The target is an ArsR family transcriptional regulator from Actinomycetota, possibly a single domain of it, and the binder is a nanobody.

Target sequence: MTTAIAALTDDHCRALAKVAERPRRHDRLVVDLSDDLPGAGATDRGAEALVWLDAHGLASGPSSALGVWQLTSRGRAMLGQVQSRVGGQ

Starting nanobody: QVQLVESGGGSVQAGGSLRLSCAASGTTLSNGLMGWFRQAPGKEREGVAALSVRDGSTYYADSVKGRFTVSLDNAKNTVYLQMNSLKPEDTALYYCAANRFNSRLTLNPRMYAYWGQGTQVTVSA

The two are predicted to dock like this:
Amino acid sequence: MTTAIAALTDDHCRALAKVAERPRRHDRLVVDLSDDLPGAGATDRGAEALVWLDAHGLASGPSSALGVWQLTSRGRAMLGQVQSRVGGQ
Amino acid sequence: QVQLVESGGGSVQAGGSLRLSCAASGTTLSNGLMGWFRQAPGKEREGVAALSVRDGSTYYADSVKGRFTVSLDNAKNTVYLQMNSLKPEDTALYYCAANRFNSRLTLNPRMYAYWGQGTQVTVSA
Repeated sequence: MTTAIAALTDDHCRALAKVAERPRRHDRLVVDLSDDLPGAGATDRGAEALVWLDAHGLASGPSSALGVWQLTSRGRAMLGQVQSRVGGQ
Repeated sequence: QVQLVESGGGSVQAGGSLRLSCAASGTTLSNGLMGWFRQAPGKEREGVAALSVRDGSTYYADSVKGRFTVSLDNAKNTVYLQMNSLKPEDTALYYCAANRFNSRLTLNPRMYAYWGQGTQVTVSA
């Protein structure tokens, strides 16, 4: 299934960008992402956004405790589209 | 990436028992969660039971505690839900779900990335 850019929420877009910044294990990524999310429930919302990205094939979560989150090819393309629309670049 | 196939649903009279199975294939979920959810007509999907794959910890909704038992067979990559002392209010479409990671919100459907198609459980008075 192909996910359209219009289906992404702000939390999804922030999660995409956070995954792309550098490799991180899940627990660290949830903390770092939640620090960037405005408003209440940031930790739960961050975790939910990452689950959503995994479910929609935009990011791949690790299969082991030592693994890291990575964007898929589709996730990298989607992030480029999101950043191009926002930055006008 | 993870495919889940439920089985074991059916019709039973109140007080009876059923055992649901959920076979997982694809990526190994060694640090994740596996859970059972249900949805009755006109109601929202609700968490029933969950299991942490790494340490075997189990979690139950209050409405099923003491009657339902979730368990895992690692060799078969299969999670089970033993449902005893069934009541008509347990009637629902039951879903198996999984996620790659633990979460403290073990019965929240938003914390699960992978879902089966569901198996029907009907409990007659």

The site combines the target's helical residues His26, Ala47, Glu48, Val51, Asp54 and Ala55 with loop residues Ser60 through Ala65 and Trp69. Numbering is sequential along each chain and follows no antibody scheme. All structures and binding outcomes here are computed predictions, not measurements.

Each design makes substitutions in the baseline, the best nanobody so far, and is compared with it.

## Design 1

What happens with proline in place of Phe101 and lysine in place of Tyr114, both in CDR3?

Predicted affinity decreases sharply. In the baseline, Phe101 rests against the target's His26, Gly61, Pro62 and Trp69, while Tyr114 hydrogen-bonds to target Asp54. The variant has no reliable pose, and either substitution could be responsible.

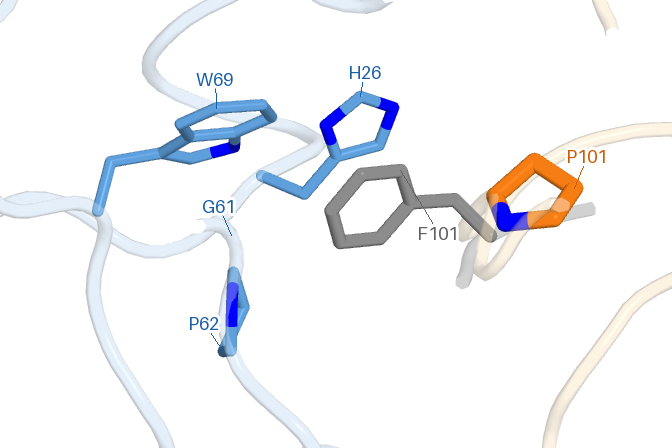
Proline in place of Phe101, overlaid on the baseline pose near target His26 and Trp69, with the old side chain gray, the new orange and target residues blue. Each close-up shows one of several predicted models, with close polar atoms joined by dashes; the discussion ignores those that don't recur across predictions.

## Design 2

What about leucine in place of Phe101, again with lysine in place of Tyr114?

This pair is predicted to bind far worse, and its placement is uncertain. Leucine is hydrophobic but lacks the flat ring that meets target Pro62 and Trp69. That may matter, although the lysine could also explain both results so far.

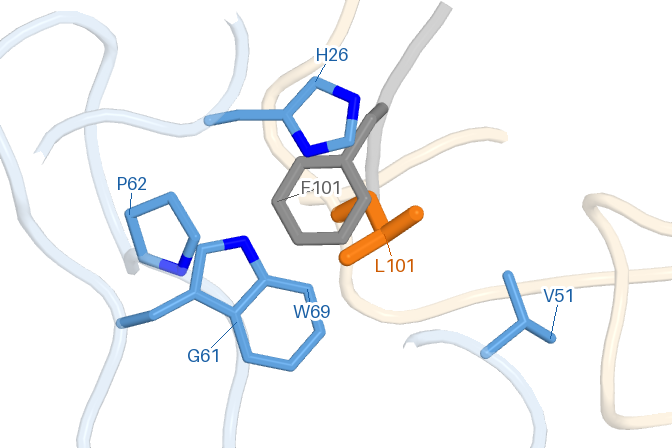
Leucine in place of Phe101, among target His26, Val51, Pro62 and Trp69.

## Design 3

How does the nanobody fare with glutamine in place of Arg100 and asparagine in place of Phe101?

The calculation strongly disfavors it and settles on no pose. Arg100 in CDR3 forms a salt bridge with target Asp54 and lies against Gly61. Neutral amides supply neither that charge nor the neighboring aromatic surface, so both losses may contribute.

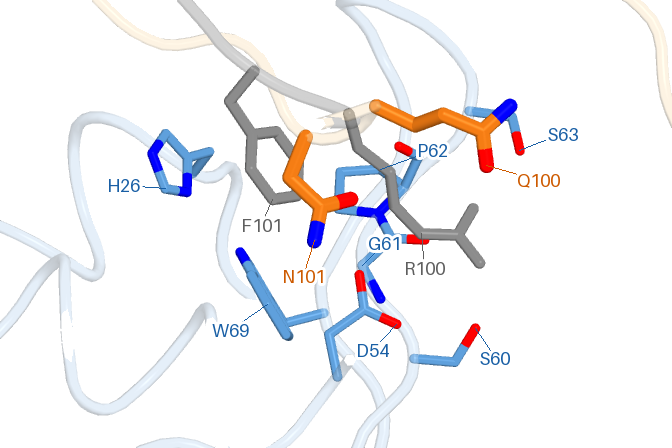
Glutamine and asparagine in place of Arg100 and Phe101, overlaid on the baseline pose near target Asp54 and Trp69.

## Design 4

Does leucine in place of Tyr112 make a difference?

Predicted affinity is essentially unchanged, so the baseline stays. Either side chain at this CDR3 position only grazes target Val51, suggesting that the ring contributes little. Binder Tyr114 gains packing against target Asp54 without evident benefit.

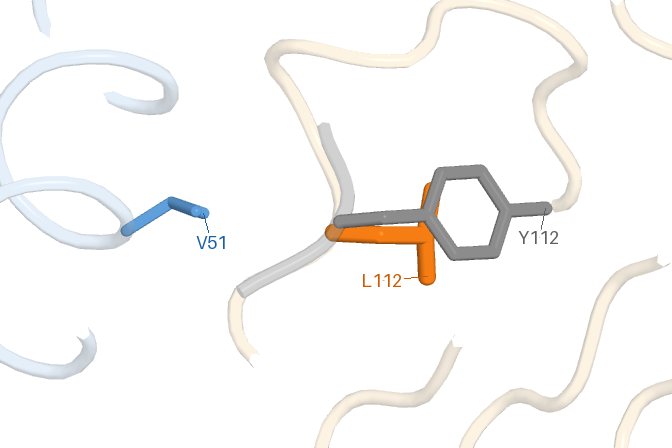
Leucine in place of Tyr112, beside target Val51.

## Design 5

What follows from proline in place of the binder's Arg54 and threonine in place of Ser103?

Predicted affinity increases, and both substitutions enter the baseline. Position 54 in CDR2 has no lasting target contact before or after. In CDR3, Thr103 brushes target His26, where serine makes no consistent contact. So small a change does not explain the gain, and neither substitution can be credited alone.

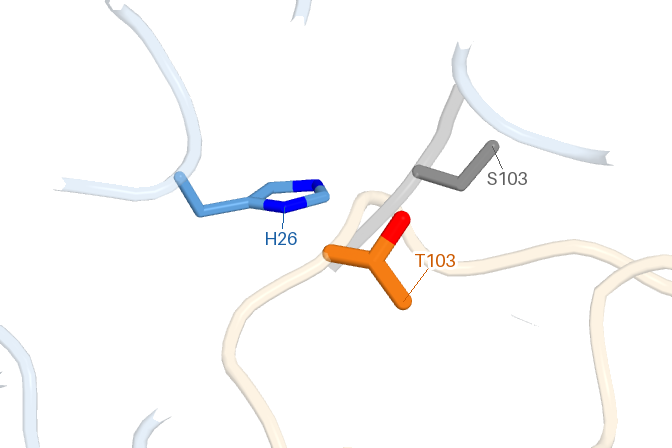
Threonine in place of Ser103, beside target His26.

## Design 6

What does histidine in place of Asn102 do?

The design is predicted to bind about as well and is not kept. Asn102 in CDR3 only skims target His26, whereas histidine lies against target Ser64 and Ala65 and forms a backbone-to-backbone hydrogen bond with Pro62. Added contacts need not raise predicted affinity.

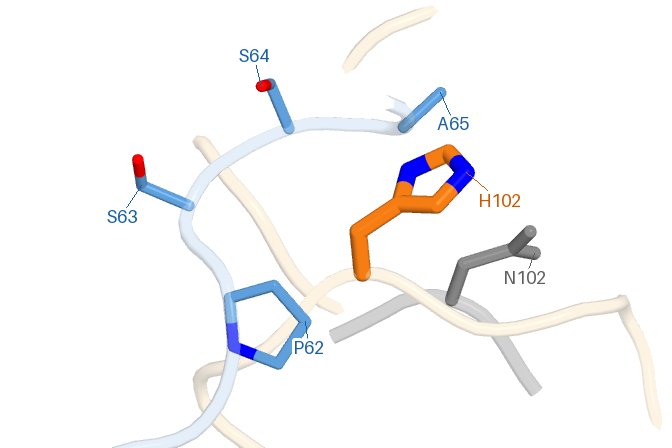
Histidine in place of Asn102, beside target Pro62 through Ala65.

## Design 7

How does CDR3 respond to glycine in place of Asn99 and leucine in place of Arg110?

The pair is predicted to weaken binding greatly, leaving no dependable pose. Asn99 hardly reaches target Val51, while Arg110 leans on target Glu48. Leucine removes a positive charge beside that acid, and glycine may loosen the loop, but their effects cannot be separated.

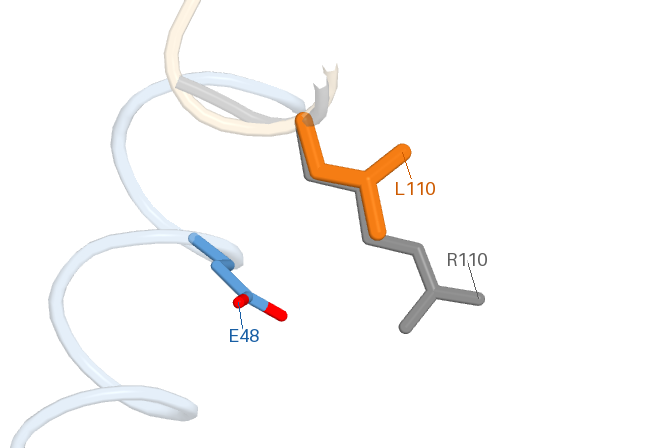
Leucine in place of Arg110, overlaid on the baseline pose near target Glu48.

## Design 8

What happens with leucine in place of Phe101 alone?

Predicted affinity decreases steeply, and the nanobody cannot be placed reliably. The baseline's ring nestles among target His26, Val51, Asp54, Gly61, Pro62 and Trp69. This time the loss belongs to position 101. Hydrophobicity alone seems insufficient: a broad, flat ring probably fits against the target's own rings better than a branched side chain does.

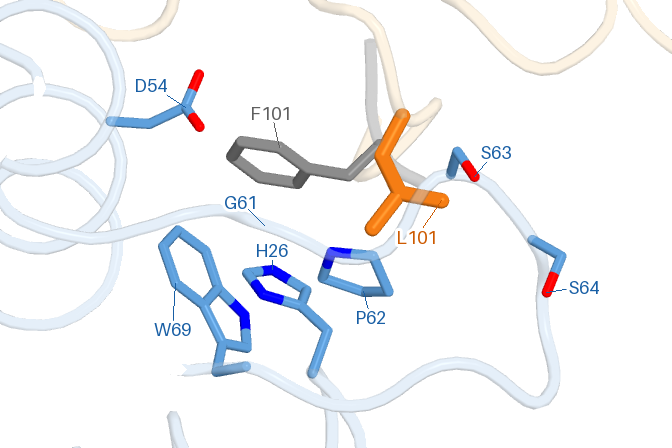
Leucine in place of Phe101, overlaid on the baseline pose near target His26, Pro62 and Trp69.

## Design 9

What comes of glycine in place of Arg100 and glutamate in place of Tyr112?

The design is heavily disfavored by the calculation, with no trustworthy pose. Glycine cannot reproduce arginine's salt bridge to target Asp54 or its hydrogen bonds to Ser60 and the Gly61 backbone. Tyr112 only grazes target Val51, but glutamate there could be unwelcome near an acidic helix.

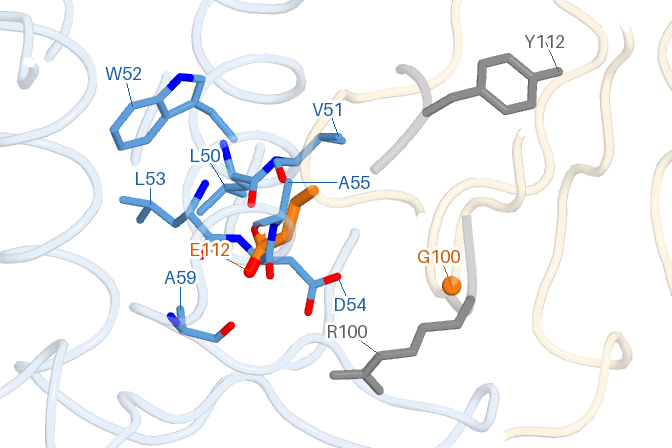
Glycine and glutamate in place of Arg100 and Tyr112, overlaid on the baseline pose near target Val51 and Asp54.

## Design 10

In CDR1, what is the effect of leucine in place of Asn31?

The nanobody is predicted to bind worse. Asn31 sits against target Ser64, whereas leucine holds no stable contact. A small polar side chain probably suits this serine-bearing loop better.

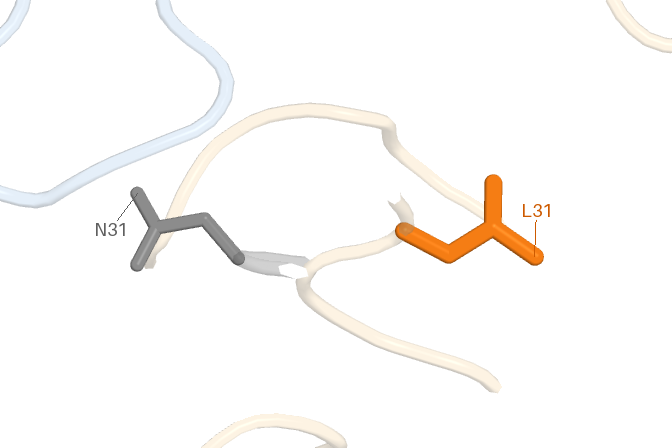
Leucine in place of Asn31, with the baseline binder overlaid on the new pose.

## Design 11

What if histidine in place of Asn102 comes with leucine in place of Thr103?

Predicted affinity stays about level, and the baseline stands. Both original residues merely brush target His26. Histidine again engages target Pro62, Ser64 and Ala65, and leucine settles against His26.

The pose shifts, however: binder Asn31 leaves target Ser64, binder Phe101 leaves target His26, and binder Asn108 loses its hydrogen bond to target Glu48. Gains and losses plausibly cancel.

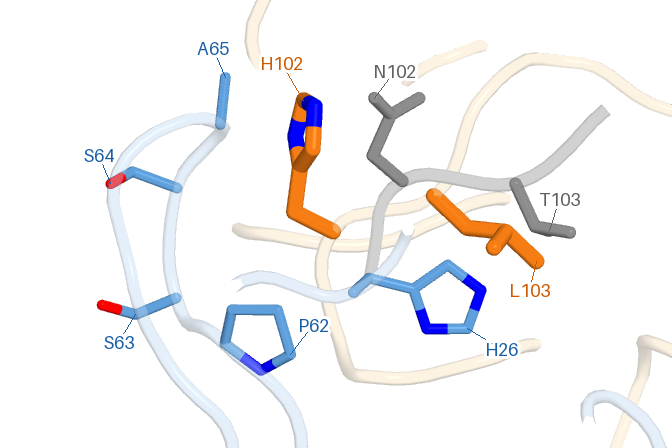
Histidine and leucine in place of Asn102 and Thr103, near target His26 and Pro62 through Ala65.

## Design 12

How does glutamine in place of Tyr114 compare?

It is predicted to strengthen binding and joins the baseline. Glutamine's amide keeps the hydrogen bond to target Asp54, and binder Arg100 gains one to target Ser63. A slimmer, more flexible donor may let the arginine settle better beside the aspartate they share.

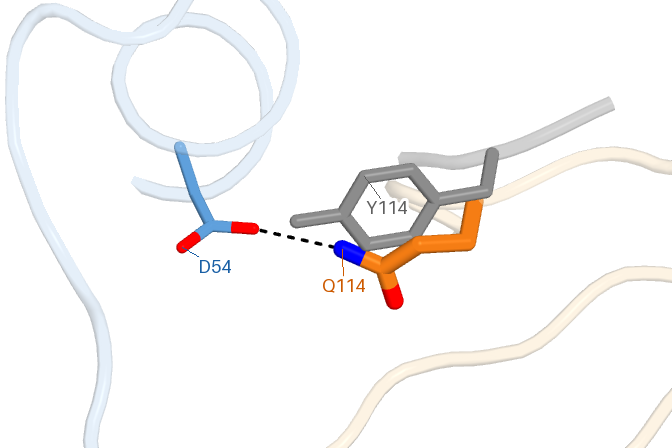
Glutamine in place of Tyr114, beside target Asp54.

## Design 13

What results from methionine in place of both Arg100 and Ala113?

Predicted affinity decreases greatly, and the pose becomes doubtful. Methionine is long but cannot make arginine's salt bridge to target Asp54 or its hydrogen bonds to Gly61 and Ser63. Ala113 in CDR3 fits against target Asp54 and Ala55, where extra bulk may also crowd the helix.

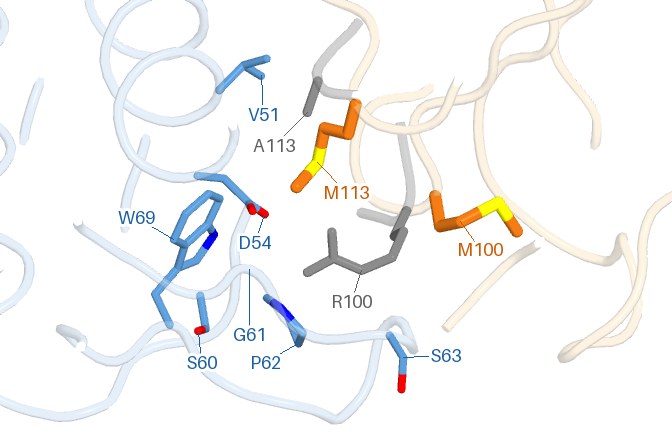
Methionine in place of Arg100 and Ala113, near target Val51, Asp54 and Ser60 through Ser63.

## Design 14

What about tryptophan in place of Arg110 and valine in place of Ala113?

The calculation strongly disfavors the pair and finds no convincing pose. In this baseline, Arg110 both rests on target Glu48 and forms a salt bridge with it, which tryptophan cannot do. Valine adds branching where alanine meets target Asp54 and Ala55. Lost charge, crowding or both could be at work.

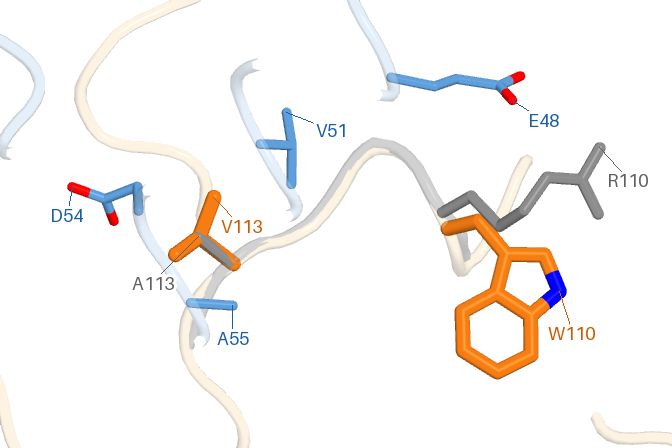
Tryptophan and valine in place of Arg110 and Ala113, overlaid on the baseline pose near target Glu48, Asp54 and Ala55.

## Design 15

How does CDR1 respond to glutamine in place of Ser30 and isoleucine in place of Leu33?

The design is predicted to bind better and becomes the baseline. Ser30's hydrogen bond to the backbone of target Ser63 gives way to glancing contact with Ser63 and Ser64. Position 33 has no persistent target contact in either form. The contacts do not explain this gain.

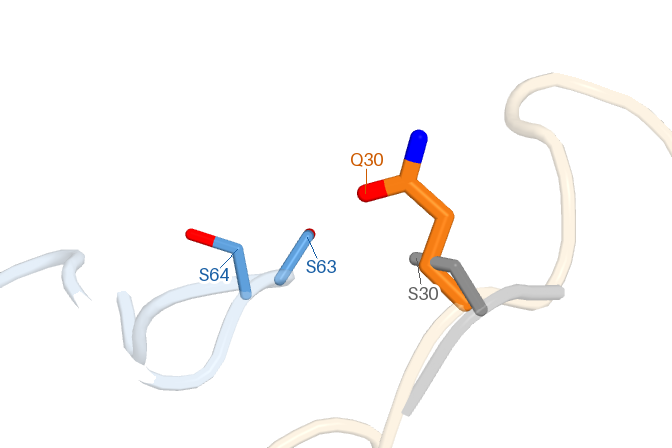
Glutamine in place of Ser30, beside target Ser63 and Ser64.

## Design 16

What happens with aspartate in place of Asn31 and isoleucine in place of Asn102?

Together they are predicted to weaken binding severely, and no clear pose emerges. Asn31 lies against target Ser64, while Asn102 scarcely meets target His26. A new charge at 31 or a branched side chain next to binder Phe101 might disturb the fit.

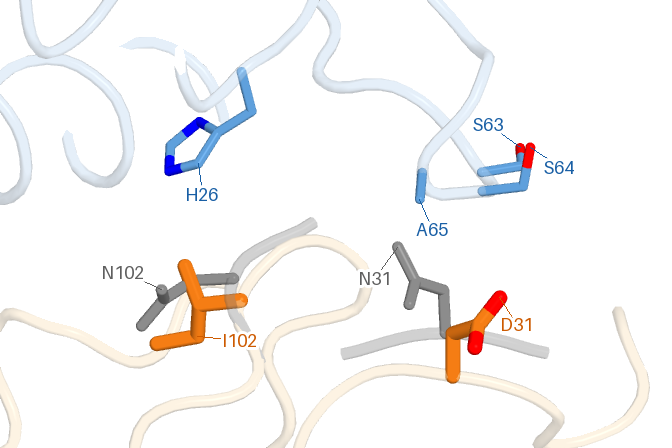
Aspartate and isoleucine in place of Asn31 and Asn102, near target His26 and Ser64.

## Design 17

What follows from serine in place of Arg100 and valine in place of Arg110?

Predicted affinity decreases sharply, with the nanobody's position unresolved. Arg100 links target Asp54 to Gly61 and Ser63, and Arg110 lies along target Glu48. Short, neutral replacements probably lack both the reach and the charge for this acidic surface.

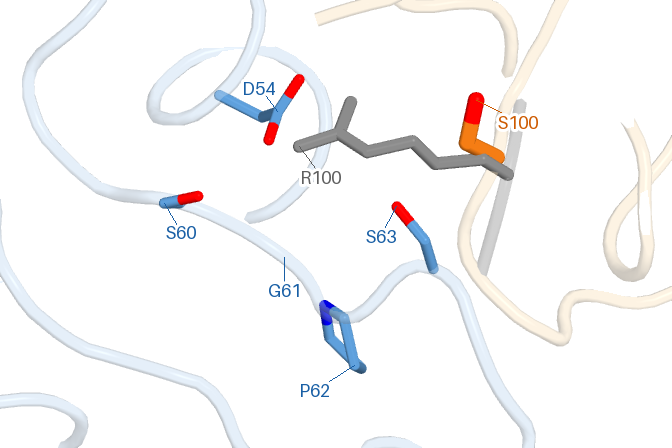
Serine in place of Arg100, overlaid on the baseline pose near target Asp54 and Ser60 through Ser63.

## Design 18

What does asparagine in place of Arg100 do by itself?

The nanobody is predicted to bind far worse. The salt bridge to target Asp54 disappears, along with the hydrogen bonds to Ser63 and the Gly61 backbone, and asparagine only grazes Pro62 and Ser63. With position 100 isolated, polarity alone appears inadequate: spanning helix and loop likely takes arginine's length and charged tip.

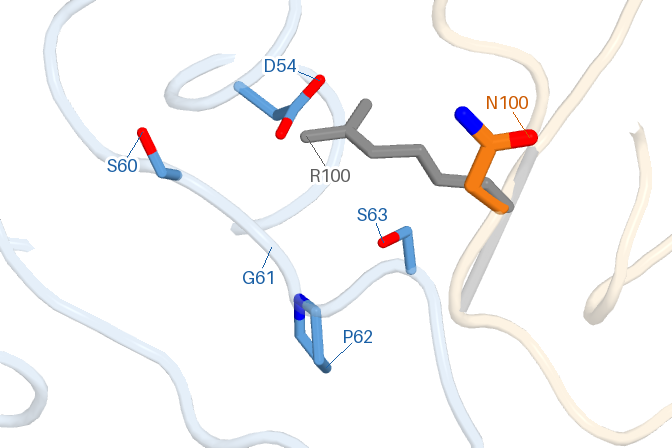
Asparagine in place of Arg100, near target Asp54 and Ser60 through Ser63.

## Design 19

How does the nanobody fare with valine in place of Phe101 and arginine in place of Asn102?

It is strongly disfavored by the calculation and lacks a credible pose. Valine probably cannot fill the ring's space among target His26, Pro62 and Trp69, consistent with the leucine result. Arginine, replacing a residue that only skims His26, may contribute too.

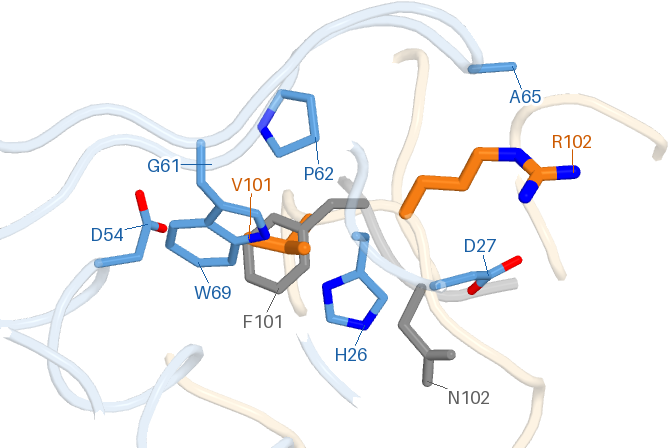
Valine and arginine in place of Phe101 and Asn102, near target His26, Pro62 and Trp69.

## What this target wants

The best overall is Design 15: QVQLVESGGGSVQAGGSLRLSCAASGTTLQNGIMGWFRQAPGKEREGVAALSVPDGSTYYADSVKGRFTVSLDNAKNTVYLQMNSLKPEDTALYYCAANRFNTRLTLNPRMYAQWGQGTQVTVSA

It carries glutamine in place of Ser30, isoleucine in place of Leu33, proline in place of Arg54, threonine in place of Ser103 and glutamine in place of Tyr114. It is predicted to bind far better than the starting nanobody, with a confidently modeled interface.

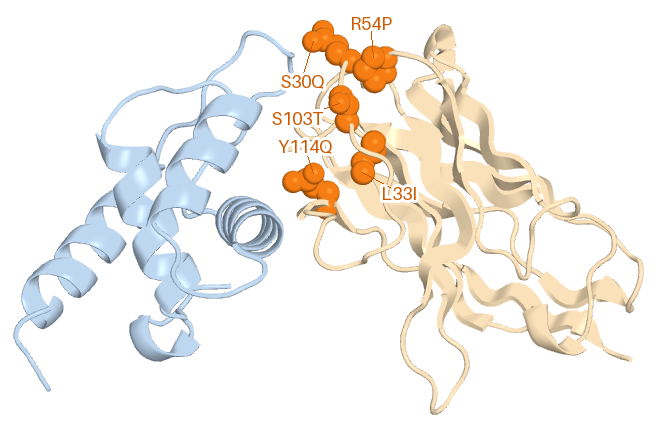
The whole final complex, with the target pale blue, the binder pale orange and substituted side chains as orange spheres.

The predictions favor an interface carried by CDR3, above all by an arginine at 100 joining target Asp54 to the Gly61 and Ser63 loop, and a phenylalanine at 101 among target His26, Pro62 and Trp69. They also favor glutamine at 114 as a hydrogen-bond partner for target Asp54, and asparagine at 31 against target Ser64. Binder Asn108, Arg110 and Met111 cover the helix around target Glu48, and binder Ala113 meets target Asp54, though none of these is tested alone.

The calculation disfavors a short, neutral residue at binder position 100, an aliphatic one at 101 and leucine at 31. Less certainly, because the evidence comes from paired substitutions, it argues against removing the positive charge at 110 or adding bulk at 113.